An arginine on a helix of the MBD domain of Drosophila melanogaster histone-lysine N-methyltransferase eggless stood at the centre of this site, with a histidine, an alanine and another arginine close by. A 94-residue minibinder was mutated against this surface, each trial starting from the best design so far, called the template. Binding was never measured, and every structure and outcome here was computed by prediction.

Target sequence: LDSYSPLAKPLLSGWERLVMRQKTKKSVVYKGPCGKSLRSLAEVHRYLRATENVLNVDNFDFTPDLK

Starting binder: SLSEEEREARRRIMEKYGPEINRVRDAYIRKLEKSPKKISEAERMRIMLDLMVDVMDEIERKHGRKLSAEDAQLVEAIIRRQLFAFLRKRGLLQ

Modelled complex:
């Protein structure tokens, strides 16, 4: 709906956001177009710095739901 | 509060990686001590992320191996606690 959402940018750039379920716990993984999987904002930050990416940490959300 | 198990796990991390953690943290503290104003929550998050990445890089450089996911989580918890305690002590929390 919100085309200006910062969270839409990685998806439009070929990233996938996966919600993984383990028993009763959910976690989020972002899979990049290069095949890299990122499991935390620290990993995202490390990757973005290393690749001098135009994306930033505000474009990623590791909360599986708002409940 | 922390369980005895978790306190021991953090102690072991500091035994293994303390020099790298302390070195990188001290450099950040030196810059933060010169801050003319309080640090917002958004700024704290960015400082924390930069600090964590720099610590991970230093540990992996010094030890020649990738930090395990479990150790990385403990390192992050340690660094977060240290950064928050420092900012509170210096009155820099917004």

The binder initially met the target with helix 2. Its L49 lay against target L41, A42, H45 and V57, its M52 against A42, and its V53 against H45, R46 and R49. Binder D50 touched and hydrogen-bonded to target H45. Salt bridges joined binder D50 and D54 to target R49, and binder D57 and E60 to the central arginine, target R46, on which binder M56 also rested.

Trial 1 combined D50M, M56N and D57Q in helix 2 and ranked far worse than the template. The binder could no longer be placed reliably. The mutations removed negative charges facing target R49 and R46 and made a packing residue polar, any of which may have contributed.

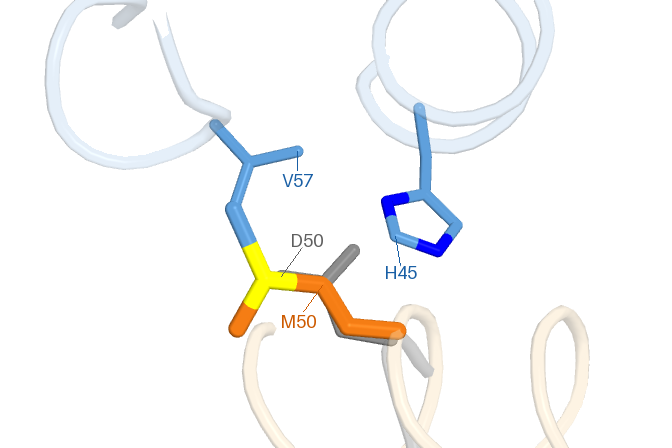
D50M near target H45 and V57, with the old binder laid onto the new pose, the old side chain gray, the new one orange and target residues blue. Each close-up shows one of several predicted models, with close polar atoms joined by dashes; only those that persist from model to model count as bonds in the text.

Trial 2, V53E with E60W, scored far below the template and gave no dependable pose. A charge replaced the valine nestled among target H45, R46 and R49, while tryptophan could not keep the salt bridge to target R46.

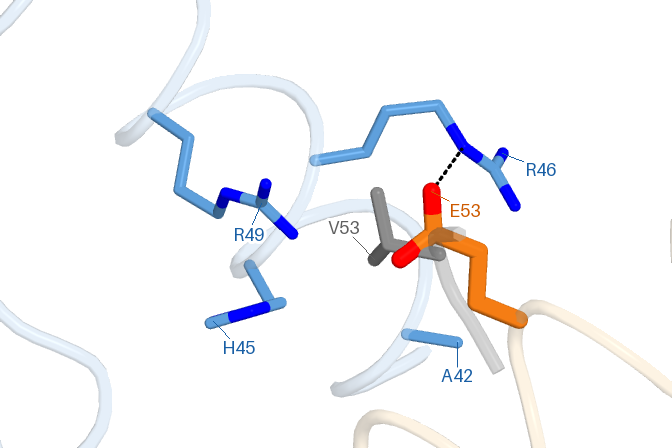
V53E beside target A42, H45, R46 and R49.

In trial 3, E20Q and D50E ranked far worse, leaving the binder's placement uncertain. Binder E20, in helix 1, had no lasting contact. Glutamate at 50 kept the charge but may have been too long for the arrangement with target H45 and R49, although it was not tested alone.

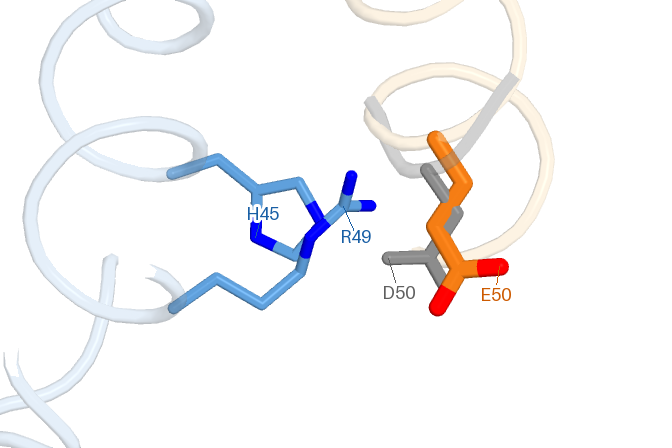
D50E with target H45 and R49.

Trial 4 made the single mutation M56F and scored slightly above the template. Methionine had rested on target R46, whereas phenylalanine lay on target A42, whose small side chain plausibly left room for a ring. Binder E76, in helix 3, also gained contact with target A42 and a hydrogen bond to target S40. M56F was carried forward.

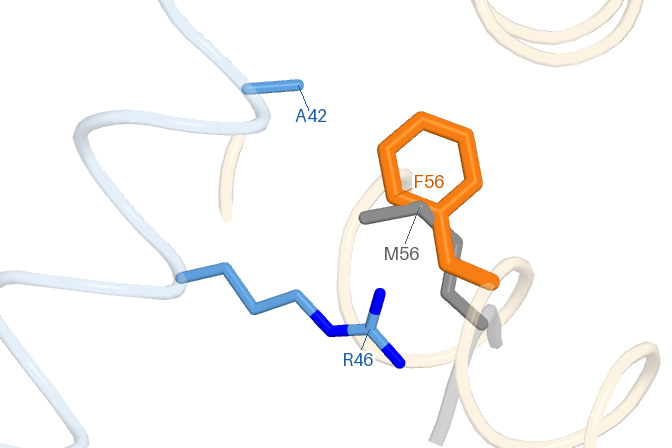
M56F next to target A42 and R46.

D50R and V53W, in trial 5, ranked far worse than this new template. No trustworthy pose emerged. Arginine put a positive charge where aspartate had paired with target R49, and tryptophan may have been too bulky for the valine's place.

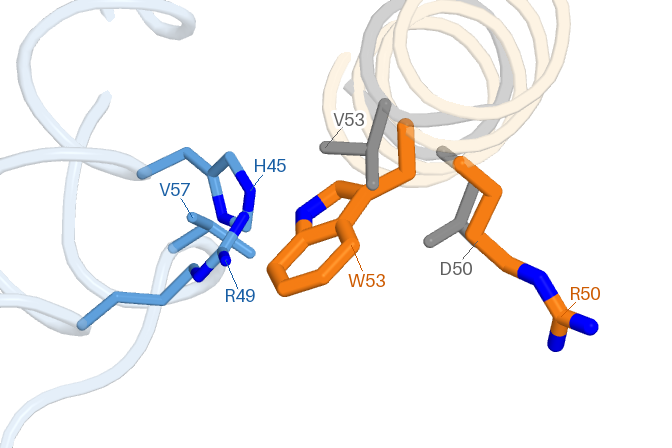
V53W and D50R near target H45, R49 and V57, with the old binder overlaid on the new pose.

Trial 6 paired F56D with E76Y and scored far below the template, without a reliable pose. Both original residues had touched target A42. Aspartate was presumably a poor cover for that methyl group, and tyrosine may have disrupted the hydrogen bond to target S40.

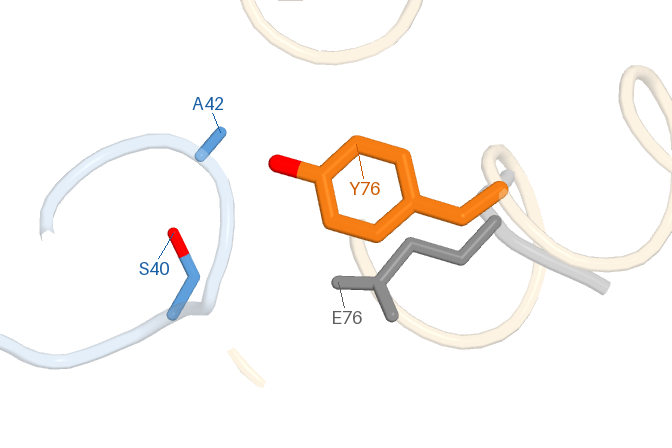
E76Y near target S40 and A42, with the old binder overlaid on the new pose.

Trial 7 joined the loop mutations S35R and I39L to the reversion F56M, and ranked worse. Neither loop position engaged the target before or after. Methionine only grazed target A42 and R46, and binder L49 lost contact with target A42. Looser packing there fitted trial 4, though the loop mutations could also have mattered.

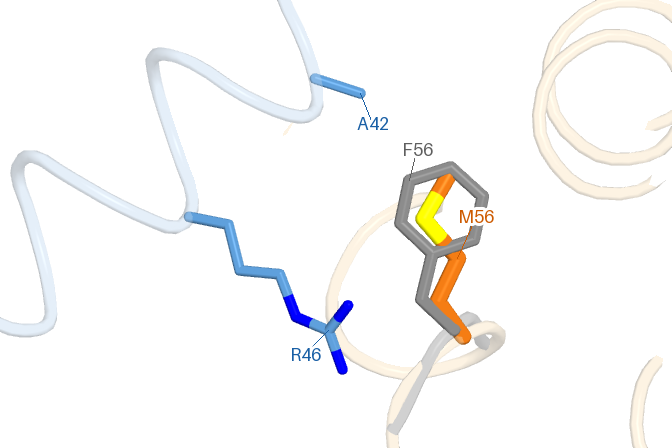
F56M beside target A42 and R46.

Trial 8 changed the binder's own arginine in helix 2, R46T, and scored below the template. Neither side chain touched the target consistently, so the contacts did not explain the drop.

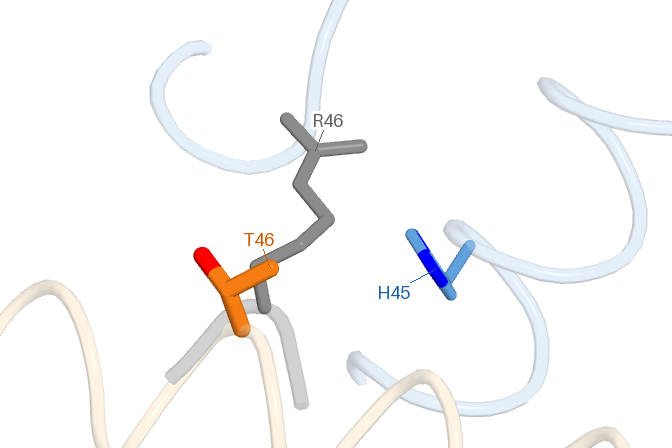
Binder R46T near target H45.

With D57E, trial 9 ranked about level with the template and was not kept. The longer acid still paired with target R46, suggesting some tolerance for length here. Binder A69 gained contact with target R39, and binder Q73 a hydrogen bond to that residue's backbone, while binder L49 came away from target A42.

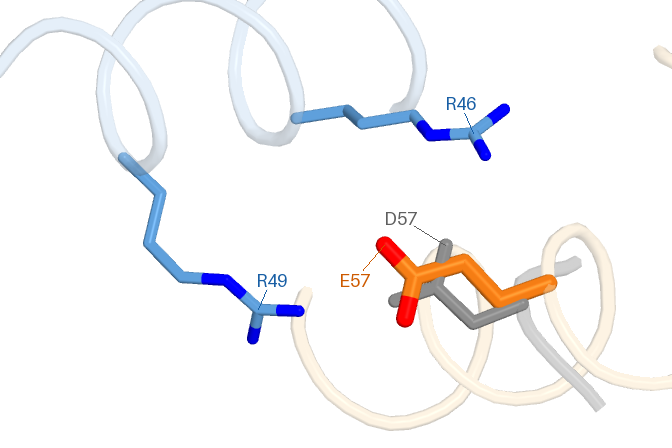
D57E with target R46 and R49.

Trial 10 introduced N22S, V53G and D57R and ranked far worse, with no pose that could be trusted. Binder N22, in helix 1, had lacked a regular partner. Glycine removed the valine's packing surface and can destabilize helices, while arginine at 57 probably repelled target R46.

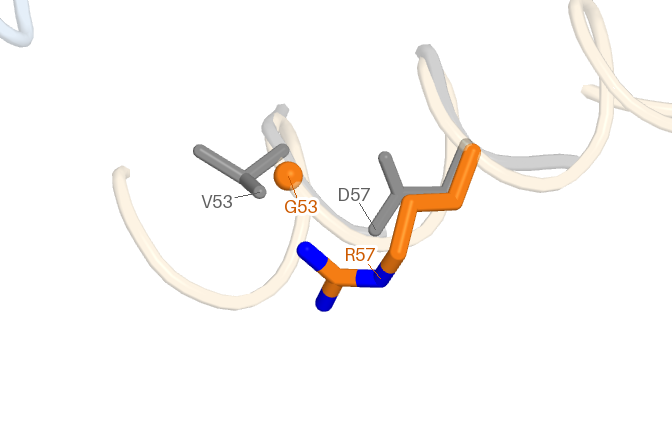
V53G and D57R, with the old binder overlaid on the new pose and no target residue close enough to draw.

E60D alone, in trial 11, scored below the template. The salt bridge to target R46 survived, but binder L49 lost contact with target A42. The shorter acid may have reached its partner only by shifting the helix.

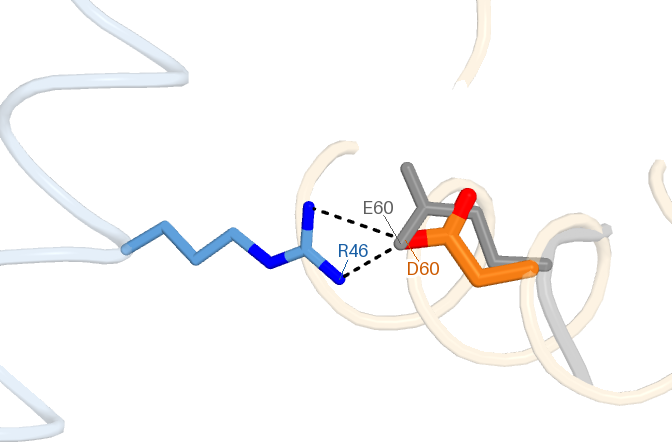
E60D beside target R46.

Trial 12 tried E60Q at the same position and scored far below the template. The binder lost its well-defined placement. Glutamine is nearly glutamate's size but neutral, which pointed to the charge facing target R46 as the important property.

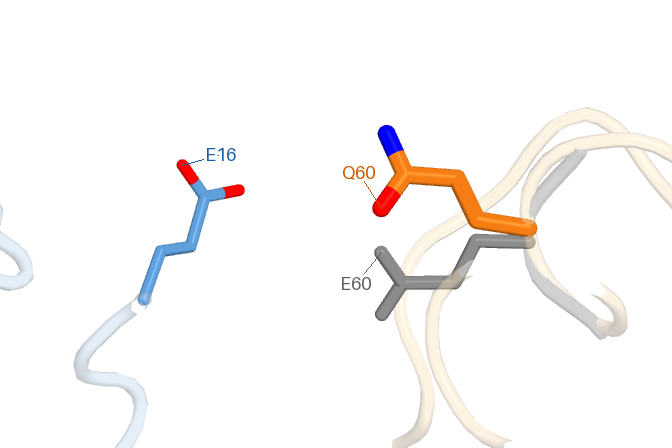
E60Q near target E16, with the old binder overlaid on the new pose.

In trial 13, K62R in helix 2 and A69S in helix 3 ranked slightly better. Position 62 made no sustained contact either way. Alanine had brushed target R39, and serine brushed both R39 and E43. A small polar group may have suited those charged neighbours, but neither mutation was isolated. Both entered the template.

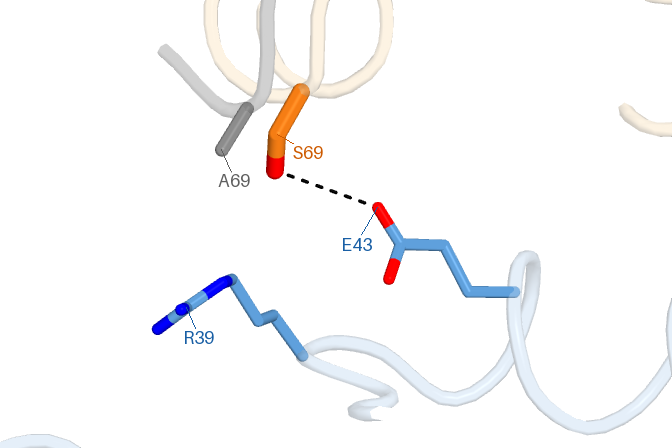
A69S near target R39 and E43.

Trial 14 combined binder R46Y, V53A and F84E and ranked worse. Positions 46 and 84, the latter in helix 3, had no stable contacts before or after. Alanine kept the valine's contact with target R46 but no longer reached H45 or R49. Binder D57 gained a salt bridge to target R49, yet binder F56 and E76 left target A42, suggesting a less snug fit.

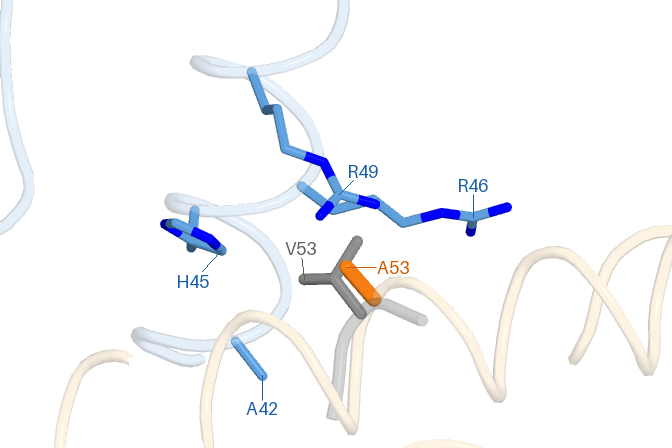
V53A among target A42, H45, R46 and R49.

S69Y, in trial 15, scored below the template. Tyrosine settled against target R39 and E43, which serine had only skimmed, and binder D50 gained packing against target H45. These added contacts did not account for the outcome.

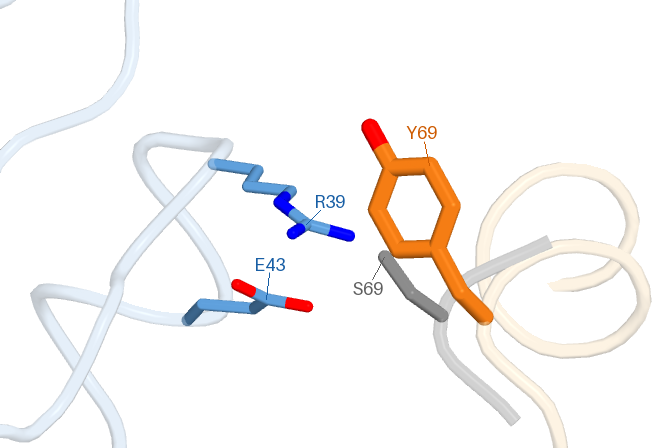
S69Y with target R39 and E43.

Trial 16 repeated binder R46Y and V53A without F84E and ranked worse than the template. This time the tyrosine lay on target V57 and hydrogen-bonded to target D58. Alanine again reached only target R46, binder D57 paired with target R49, and binder F56 and E76 left target A42. E76 also lost its bond to target S40, and binder K66 approached the like charge of target R46. The smaller side chain at 53 was a plausible cause.

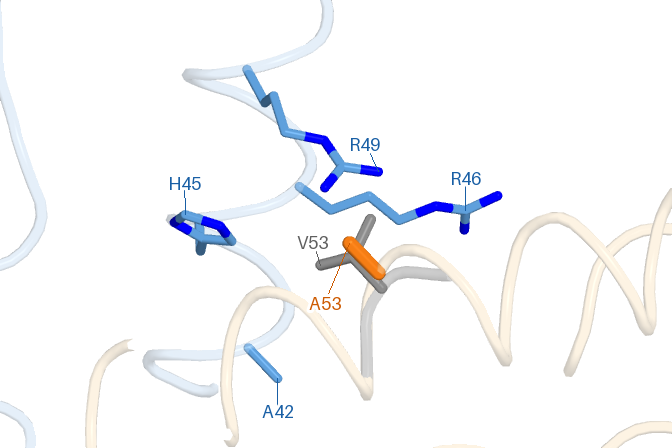
V53A beside target A42, H45, R46 and R49.

Trial 17 combined binder R46Y, K66E and R81A and scored above the template. Where arginine had lacked a partner, tyrosine again met target V57 and D58, now with binder V53 intact. K66E removed a loop lysine that had sat near the similarly charged target K36, without making a new contact. Position 81, in helix 3, remained unengaged. Both the tyrosine and reduced repulsion may have helped, and all three mutations were kept.

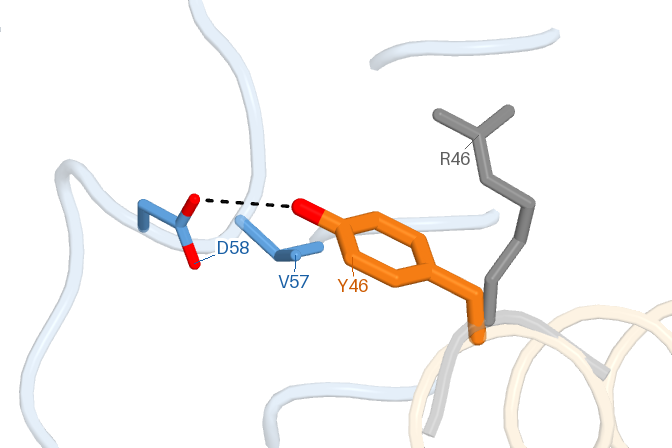
Binder R46Y with target V57 and D58.

In trial 18, D50Y and M52W ranked far worse, and the pose became unreliable. Tyrosine removed the acid that had engaged target H45 and R49, and tryptophan may have crowded the methionine's spot on target A42.

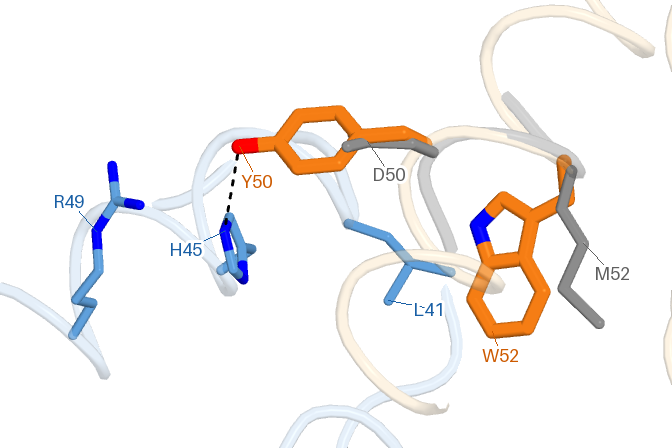
D50Y and M52W near target L41, H45 and R49, with the old binder overlaid on the new pose.

The best design was that of trial 17, carrying R46Y, M56F, K62R, K66E, A69S and R81A. It ranked far better than the start, and its interface was predicted with moderate confidence.

Final binder: SLSEEEREARRRIMEKYGPEINRVRDAYIRKLEKSPKKISEAERMYIMLDLMVDVFDEIERRHGRELSSEDAQLVEAIIRAQLFAFLRKRGLLQ

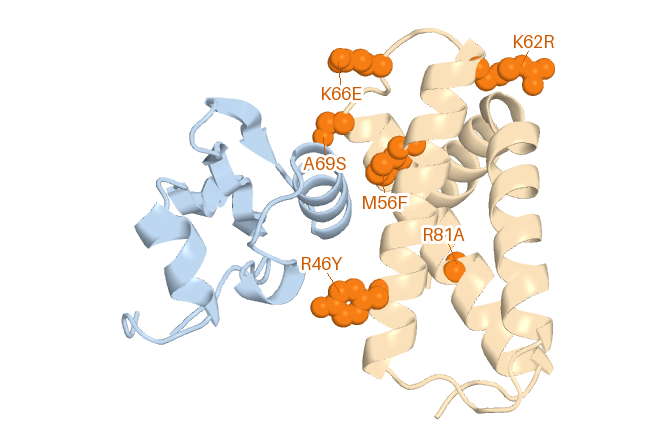
The whole final complex, with the target pale blue, the binder pale orange and side chains that differ from the start as orange spheres.

The predictions favored a helix offering acids beside a closely fitted nonpolar patch. Binder D50 and D54 faced target R49, with D50 also bonding to target H45, and binder D57 and E60 faced target R46. Either acid served at 57, while 60 preferred glutamate. Binder L49, M52, V53 and F56 covered the surface around target A42 and H45, with valine favored at 53 and phenylalanine slightly ahead of methionine at 56. At the edges, binder E76 bonded to target S40 and binder Y46 reached target V57 and D58, although neither was shown to help by itself. The predictions argued against neutralizing binder E60 or placing tyrosine at 69. Less directly, from combined mutations, they also disfavored replacing binder D50, resizing or charging V53, and setting positive side chains opposite the target's arginines and lysine.